A tryptophan, with charged side chains for neighbours, marks a largely helical patch on the bacterial ribonuclease VapC. That patch is the target of an 89-residue minibinder. All structures and binding outcomes described here come from computation, not from measurement.

Target sequence: MKRFVDTNVLVYAYDRSAGEKHRAARALVEELWRTGEGCLSVQVLQEFYVSVTRKVRRPVSREEATGMVEDFLSWTVHSPLGRDVVHAAELGRRESLSFWDAMILTSARTLGCGVLLSEDLNPGQSYDGVKVVNPLRRESE

Starting binder: DPDYDKMSPDEKYLYTLRNLAEALYNASKSYRNPGDPISERIDRTYAAWRATGSDRDLDNHLDAIAALAARNGRFGRQVERLTRLFFGQ

Here is the predicted structure of the unmutated complex.
């Protein structure tokens, strides 16, 4: 089942300082590498690059971040079209989402992902057939 | 994996190596060409390993991956980064 990965989840997989969130995100990303079911967008890759080079506690070099982005090109990556911007603007207004969150959902829908893996987008909600799931919440067994 | 913490060091290594081998198969798709003998070897060895699960077939598959990595520097660097990711480095 194709699963779209939001930026913060991807960043946690490479941010060892994030503790349990790092371990959970790393395991998820390893699984998606193993299954080939991971989906991203150019937006997520752009945000990922900025985050790992500038925002995390132990930033990586620009060279290393470029390599990570290059590696993710083997995943399914959405390159938004102009019509996707219109769709996202309408979705954001309708659902009271930020434009950038609406763009993430638009990319996930366009790739046919039933699931968006995110901490931030009201886990459990569905937007145009895309269910938001928080993969980093530790569950009681 | 809830059972991971109960594994011996050798079992943990092999578990991680098998997961990495799956990931490298998928990553190799961006670097493979139809009719290329190394690409065909990767497909053949992966199929054999998936059918048997044996350590011998895993080794054969990883050797095929290594042959592509040796020929293609971009894929070789990807193999290094994925290895670091999966082994927690």
């Amino acid at each position: 089942m194709k699963r779209f990965v939001d930026t913060n989840v991807l960043v946690y997989a490479y941010d060892r300082s994030a503790g349990e969130k790092h371990r959970a995100a790393r395991a998820l990303v390893e699984e998606l590498w193993r299954t080939g079911e991971g989906c991203l967008s150019v937006q997520v890759l752009q945000e990922f690059y900025v985050s790992v080079t500038r925002k995390v506690r132990r930033p990586v070099s620009r060279e290393e971040a470029t390599g990570m982005v290059e590696d993710f090109l083997s995943w399914t990556v959405h390159s938004p079209l102009g019509r996707d911007v219109v769709h996202a603007a309408e979705l954001g207004r309708r659902e009271s989402l930020s434009f950038w969150d609406a763009m993430i959902l638009t990319s996930a829908r366009t790739l046919g992902c039933g699931v968006l893996l995110s901490e931030d987008l009201n886990p459990g909600q569905s937007y145009d057939g895309v269910k938001v799931v928080n993969p980093l919440r530790r569950e009681s067994e | 994996d809830p059972d991971y913490d109960k594994m011996s060091p050798d079992e943990k290594y092999l578990y991680t190596l098998r997961n990495l081998a799956e990931a490298l198969y998928n990553a190799s798709k961006s670097y493979r060409n139809p009719g290329d003998p190394i690409s065909e070897r990767i497909d053949r060895t992966y199929a054999a390993w998936r059918a048997t699960g044996s350590d011998r077939d895993l080794d054969n598959h990883l050797d095929a991956i290594a042959a592509l990595a040796a020929r293609n520097g971009r894929f070789g660097r990807q193999v290094e980064r994925l290895t670091r990711l999966f082994f927690g480095q």

The binder starts with helices 1 and 4 against the site. Its Ala23, Ala27, Leu82 and Phe86 surround the target's Trp33, while its Arg74, Arg81 and Arg84 form salt bridges with the target's Glu70, Asp71 and Glu64, respectively. Each round makes one mutation in the running best, and only a predicted improvement is carried forward.

## Round 1: Ala23

Is the A23D variant a stronger binder? No, it is predicted to be far weaker. The binder's Ala23, in helix 1, rests against the target's Trp33, and with aspartate there the binder cannot be placed reliably. A likely reason is the cost of burying a charge against an aromatic ring.

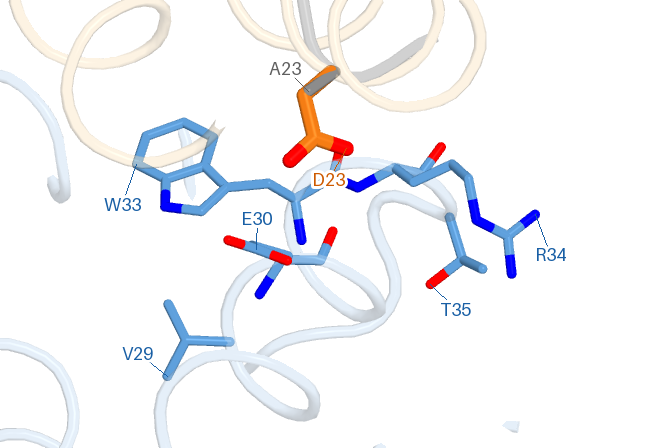
A23D laid onto the earlier design's pose, with the old side chain gray, the new one orange and target residues, including Trp33 and Arg34, blue. Throughout, dashed lines are the polar contacts of just the one model drawn; the description keeps to bonds found in a majority of the models.

## Round 2: Ala27

Would A27F be a step backward for this binder? Yes, predicted binding worsens. The helix 1 alanine touches only the target's Trp33, whereas phenylalanine also reaches Asp71 and Ser74. The binder's Asn26 loses its hydrogen bond to the Trp33 backbone, and its Gln78 shifts a hydrogen bond from the backbone of Asp71 to the side chain. The ring may be crowding its neighbours.

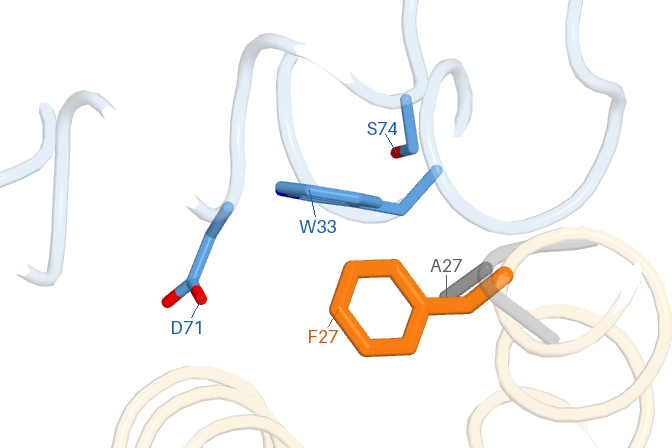
A27F beside the target's Trp33, Asp71 and Ser74.

## Round 3: Tyr4

Does Y4F make this binder stickier to the target? No, it is modelled as about equally sticky. The mutation removes a hydroxyl from a loop residue that has no lasting contact with VapC in either form.

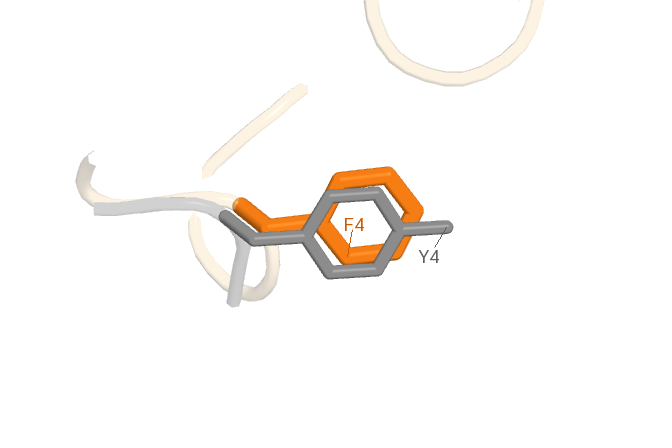
Y4F, with no target residue near enough to draw.

## Round 4: Asp63

Is the D63A variant a stronger binder? No, it is expected to bind about as well. Helix 3 loses a negative charge, but neither aspartate nor alanine engages the target from here.

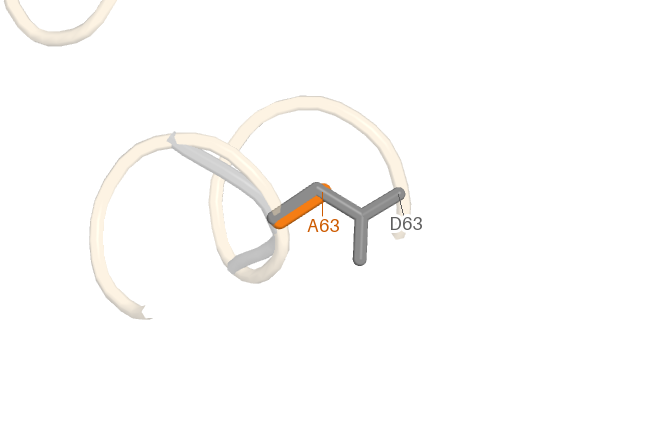
D63A, with no target residue close by.

## Round 5: Gln78

Would Q78F be a step backward? No, the prediction is more like standing still. The binder's Gln78, in helix 4, lies against the target's Asp71 and hydrogen-bonds to its backbone. Phenylalanine gives up that bond but touches both Asp71 and Trp33. Meanwhile the binder's Ser30 meets the target's Ser74, and its Asn26 loses the bond to Trp33. Gains and losses may cancel.

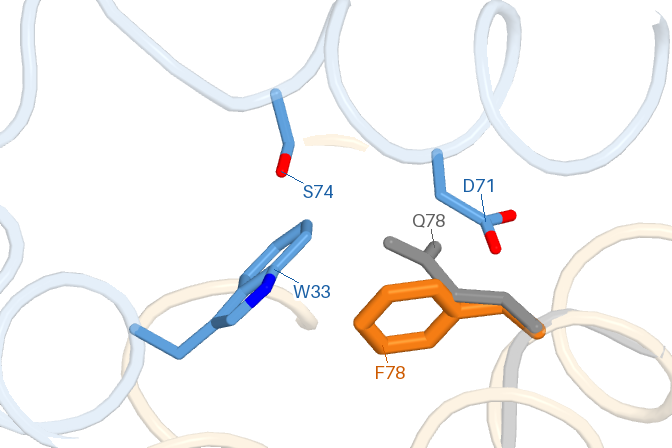
Q78F near the target's Trp33, Asp71 and Ser74.

## Round 6: Gln89

Does Q89R make the binder stickier? No, its computed hold is about the same. The terminal glutamine only grazes the target's Arg16. Arginine forms a salt bridge with the target's Glu30, but also presses against its positively charged Arg26, and the binder's Gly88 loses a backbone hydrogen bond to Arg16. Those costs plausibly offset the new bridge.

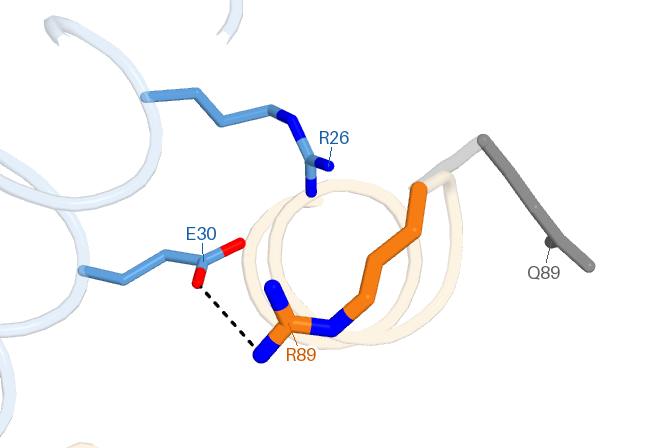
Q89R by the target's Arg26 and Glu30, with the old binder laid onto the new pose.

## Round 7: Gln78

Is the Q78Y variant a stronger binder? No, it is predicted to be much weaker. Where glutamine sits against the target's Asp71, tyrosine yields no trustworthy bound arrangement. Since phenylalanine is tolerated, the extra hydroxyl is the suspect, perhaps lacking room or a bonding partner.

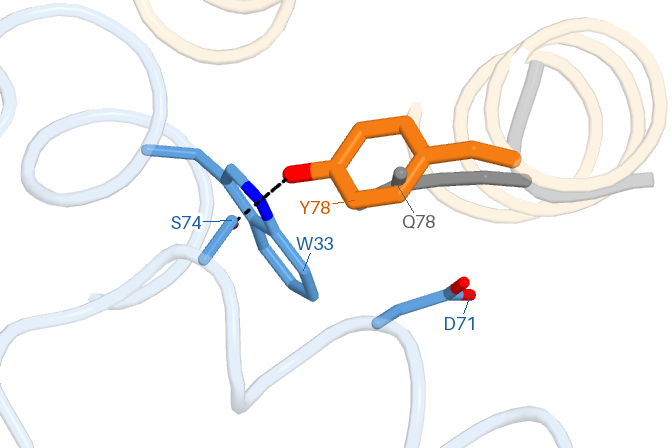
Q78Y with the target's Trp33, Asp71 and Ser74.

## Round 8: Gln78

Would Q78L be a step backward? No, it is a predicted step forward, and Leu78 joins the running best. Leucine stays against the target's Asp71 without glutamine's hydrogen bond. The binder's Ser30 gains the target's Ser74, and its Asn26 loses the bond to Trp33. Both shifts also accompany Q78F, so they alone cannot explain the gain. Leucine may simply fit better than a ring, while costing less to bury than an amide.

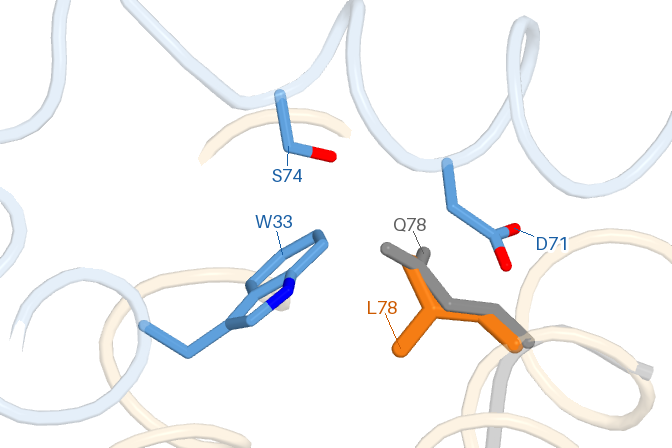
Q78L alongside the target's Trp33, Asp71 and Ser74.

## Round 9: Tyr31

Does Y31E make the binder stickier? No, it is modelled as less sticky. This loop tyrosine brushes the target's Glu70 and Ser74. Glutamate holds on to neither, and the binder's Ser30 parts from Ser74. Repulsion from the target's acidic Glu70 and Asp71 could be responsible.

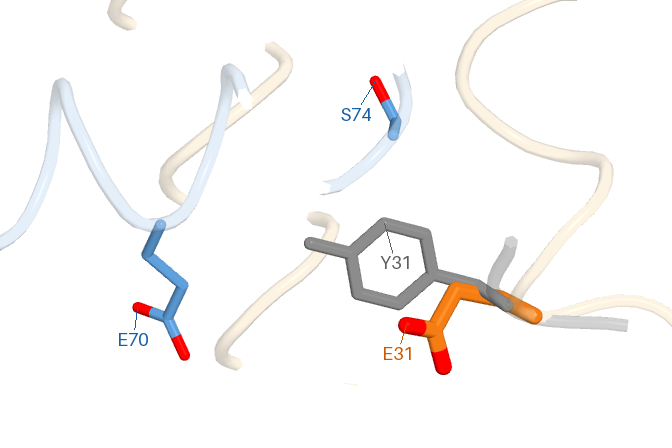
Y31E near the target's Glu70 and Ser74.

## Round 10: Leu85

Is the L85F variant a stronger binder? Yes, it is predicted to be stronger, and the running best becomes Q78L+L85F. Leucine in helix 4 nestles among the target's Tyr14, Arg26 and Glu30, its backbone hydrogen-bonded to Arg26. Phenylalanine keeps all this and reaches the target's Val29, suggesting that it fills the hollow more completely. The binder also gains a salt bridge from Glu22 to the target's Arg34 and a backbone hydrogen bond from Phe86 to Arg26, though its Ala27 leaves Trp33.

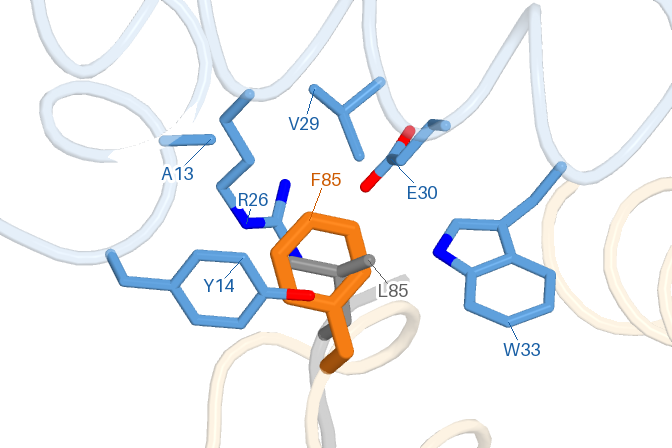
L85F among target residues including Tyr14, Arg26, Val29 and Glu30.

## Round 11: Glu80

Would E80A be a step backward? No, computed binding more or less stands still. Although it belongs to helix 4, this position makes no sustained contact with VapC as either glutamate or alanine.

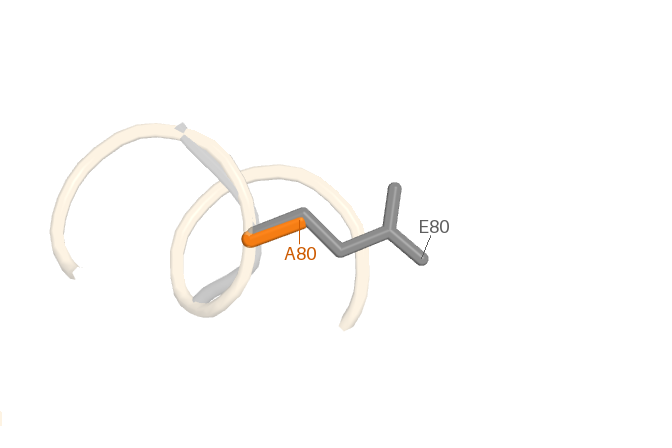
E80A, with no target residue within drawing range.

## Round 12: Arg81

Does R81M make the binder stickier? No, it is expected to be less sticky. Arginine in helix 4 pairs with the target's Asp71 and hydrogen-bonds to the backbone of its Gly67. Methionine touches Trp33 and Asp71 but replaces neither polar link. The binder also loses the Arg84 bridge to the target's Glu64 and the Phe86 bond to its Arg26. Extra contact between the binder's Leu78 and Trp33 apparently cannot compensate.

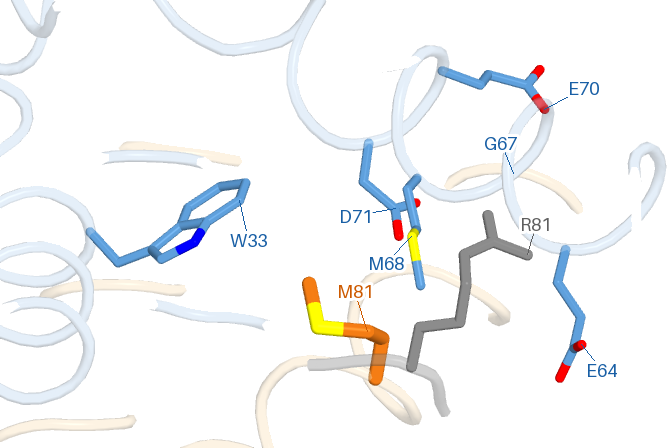
R81M among target residues including Trp33, Gly67 and Asp71.

## Round 13: Asn19

Is the N19L variant a stronger binder? No, the prediction is for a weaker one. Both side chains lie against the target's Arg34 from helix 1, so the contacts leave the drop unexplained. A polar amide may be a better neighbour for that charge.

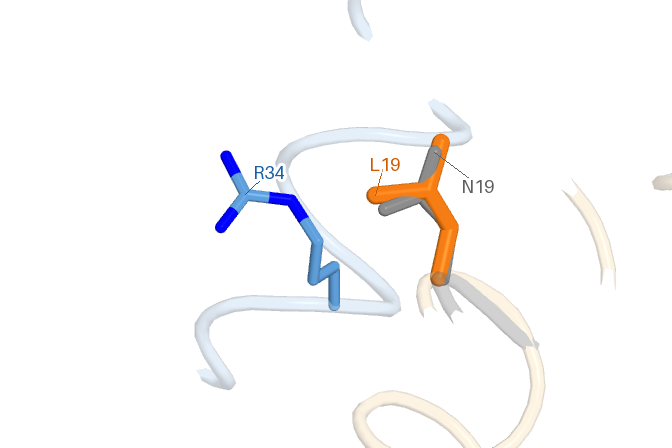
N19L next to the target's Arg34.

## Round 14: Gln89

Would Q89M set the binder back? No, modelled binding stays about where it is. Methionine, like glutamine, only skims the target's Arg16. Together with Q89R, this suggests that the terminal side chain matters little.

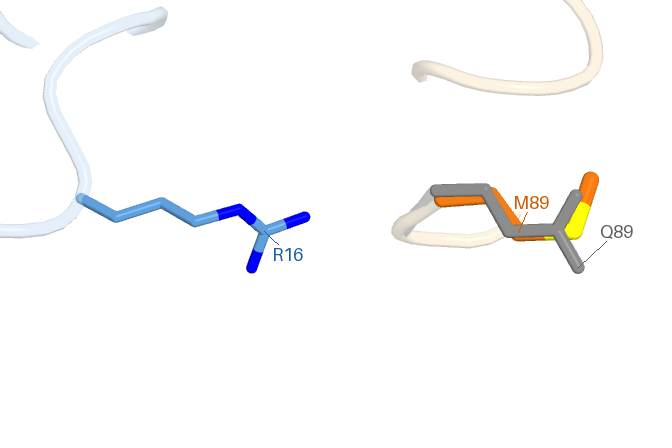
Q89M near the target's Arg16.

## Round 15: Leu82

Does L82F make the binder stickier? No, its predicted grip loosens. The helix 4 leucine leans on the target's Trp33, and phenylalanine keeps that contact while adding Asp71. No lost contact accounts for the result, though a rigid ring may sit awkwardly in a space that leucine already fills.

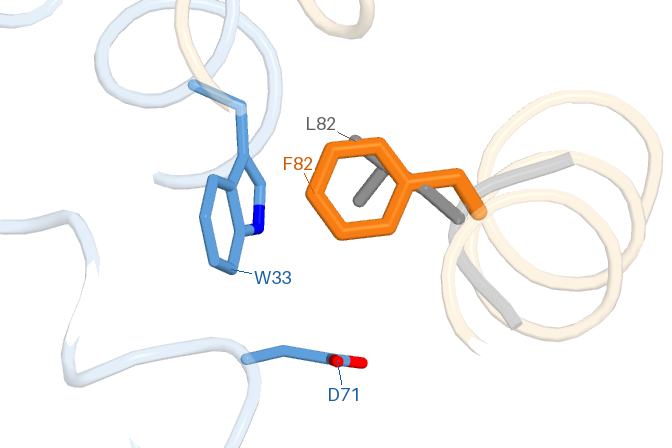
L82F beside the target's Trp33 and Asp71.

## Round 16: Leu78

Is the L78I variant a stronger binder? No, it is computed to be weaker. Both isomers touch the target's Asp71, but isoleucine branches nearer the backbone, which may nudge the helices. The binder's Glu22 and Arg84 lose their salt bridges, and its Ser30 leaves the target's Ser74. In exchange, its Asn26 regains the bond to Trp33 and its Arg81 pairs with the target's Glu70.

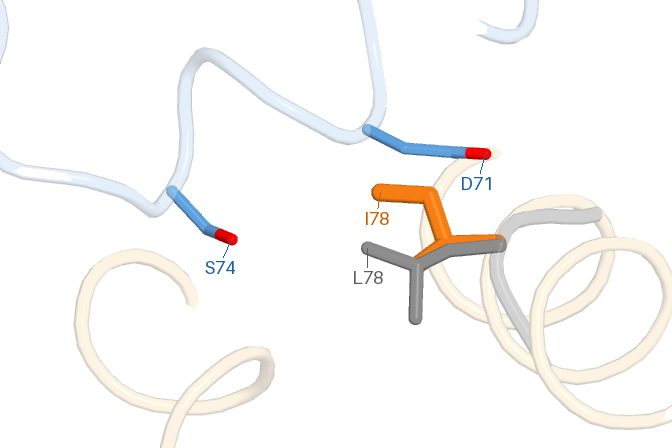
L78I with the target's Asp71 and Ser74.

## Round 17: Leu78

Would L78N be a step backward? Yes, predicted binding worsens. Asparagine still meets the target's Asp71, but the binder's Asn26 returns to the Trp33 backbone and its Ser30 leaves the target's Ser74, just as with glutamine. Asparagine resembles leucine in outline, so polarity is the likely drawback.

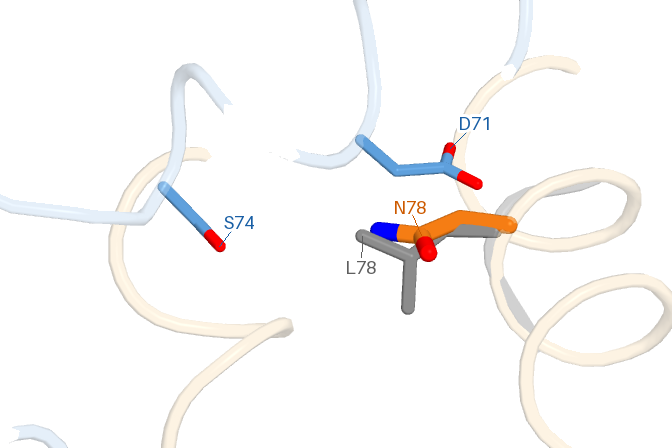
L78N by the target's Asp71 and Ser74.

## Round 18: Arg81

Does R81Y make the binder stickier? No, it is modelled as far less sticky. Tyrosine hydrogen-bonds to the target's Tyr14 and still touches Asp71, but forfeits arginine's salt bridge and its bond to the target's Gly67. The binder's Arg84 and Phe86 lose their polar links too, as with methionine. Both results point to a need for arginine's charge and reach, and the ring's bulk may deepen the loss.

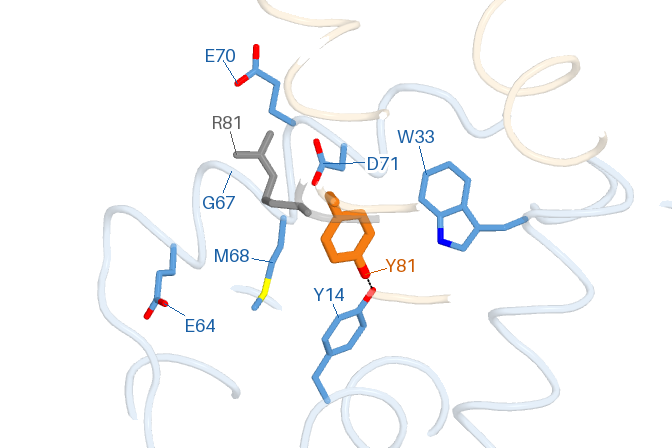
R81Y among target residues including Tyr14, Gly67 and Asp71.

## What the predictions favor

The best design overall is Q78L+L85F, which has a confidently modelled interface and is predicted to bind far better than the start.

Final sequence: DPDYDKMSPDEKYLYTLRNLAEALYNASKSYRNPGDPISERIDRTYAAWRATGSDRDLDNHLDAIAALAARNGRFGRLVERLTRFFFGQ

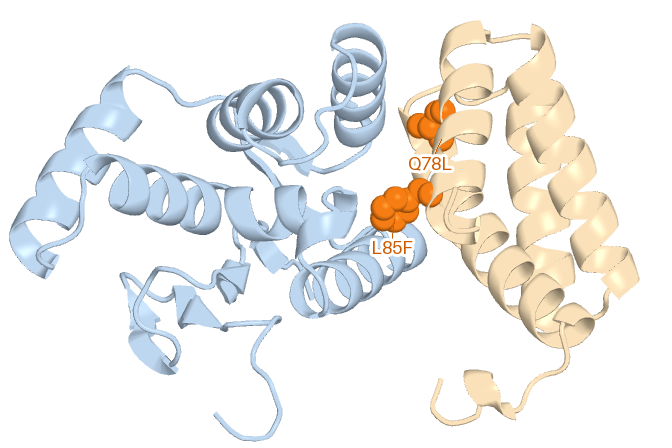
The whole final complex, with VapC pale blue, the binder pale orange and the Q78L+L85F side chains as orange spheres.

The predictions favor a closely fitted nonpolar centre. The binder's Ala23, Leu82 and Phe86 cover the target's Trp33, and its Leu78 lies against Asp71, outperforming the amides, rings and isoleucine tried there. Binder position 85 favors phenylalanine over leucine among the target's Tyr14, Arg26, Val29 and Glu30.

Around that centre, the favored design matches charges. The binder's Arg74, Arg81 and Arg84 face the target's Glu70, Asp71 and Glu64, while its Glu22 and polar Asn19 meet the target's Arg34. Of these binder residues, only Arg81 and Asn19 are tested directly, and both fare best unchanged.

The predictions argue against acids at binder positions 23 and 31, phenylalanine at 27 or 82, and tyrosine at 78 or 81. The mutations tried at 4, 63, 80 and 89 make little difference. Touching more of VapC is not enough to improve predicted binding, which seems to depend on each side chain having the shape and charge for its place.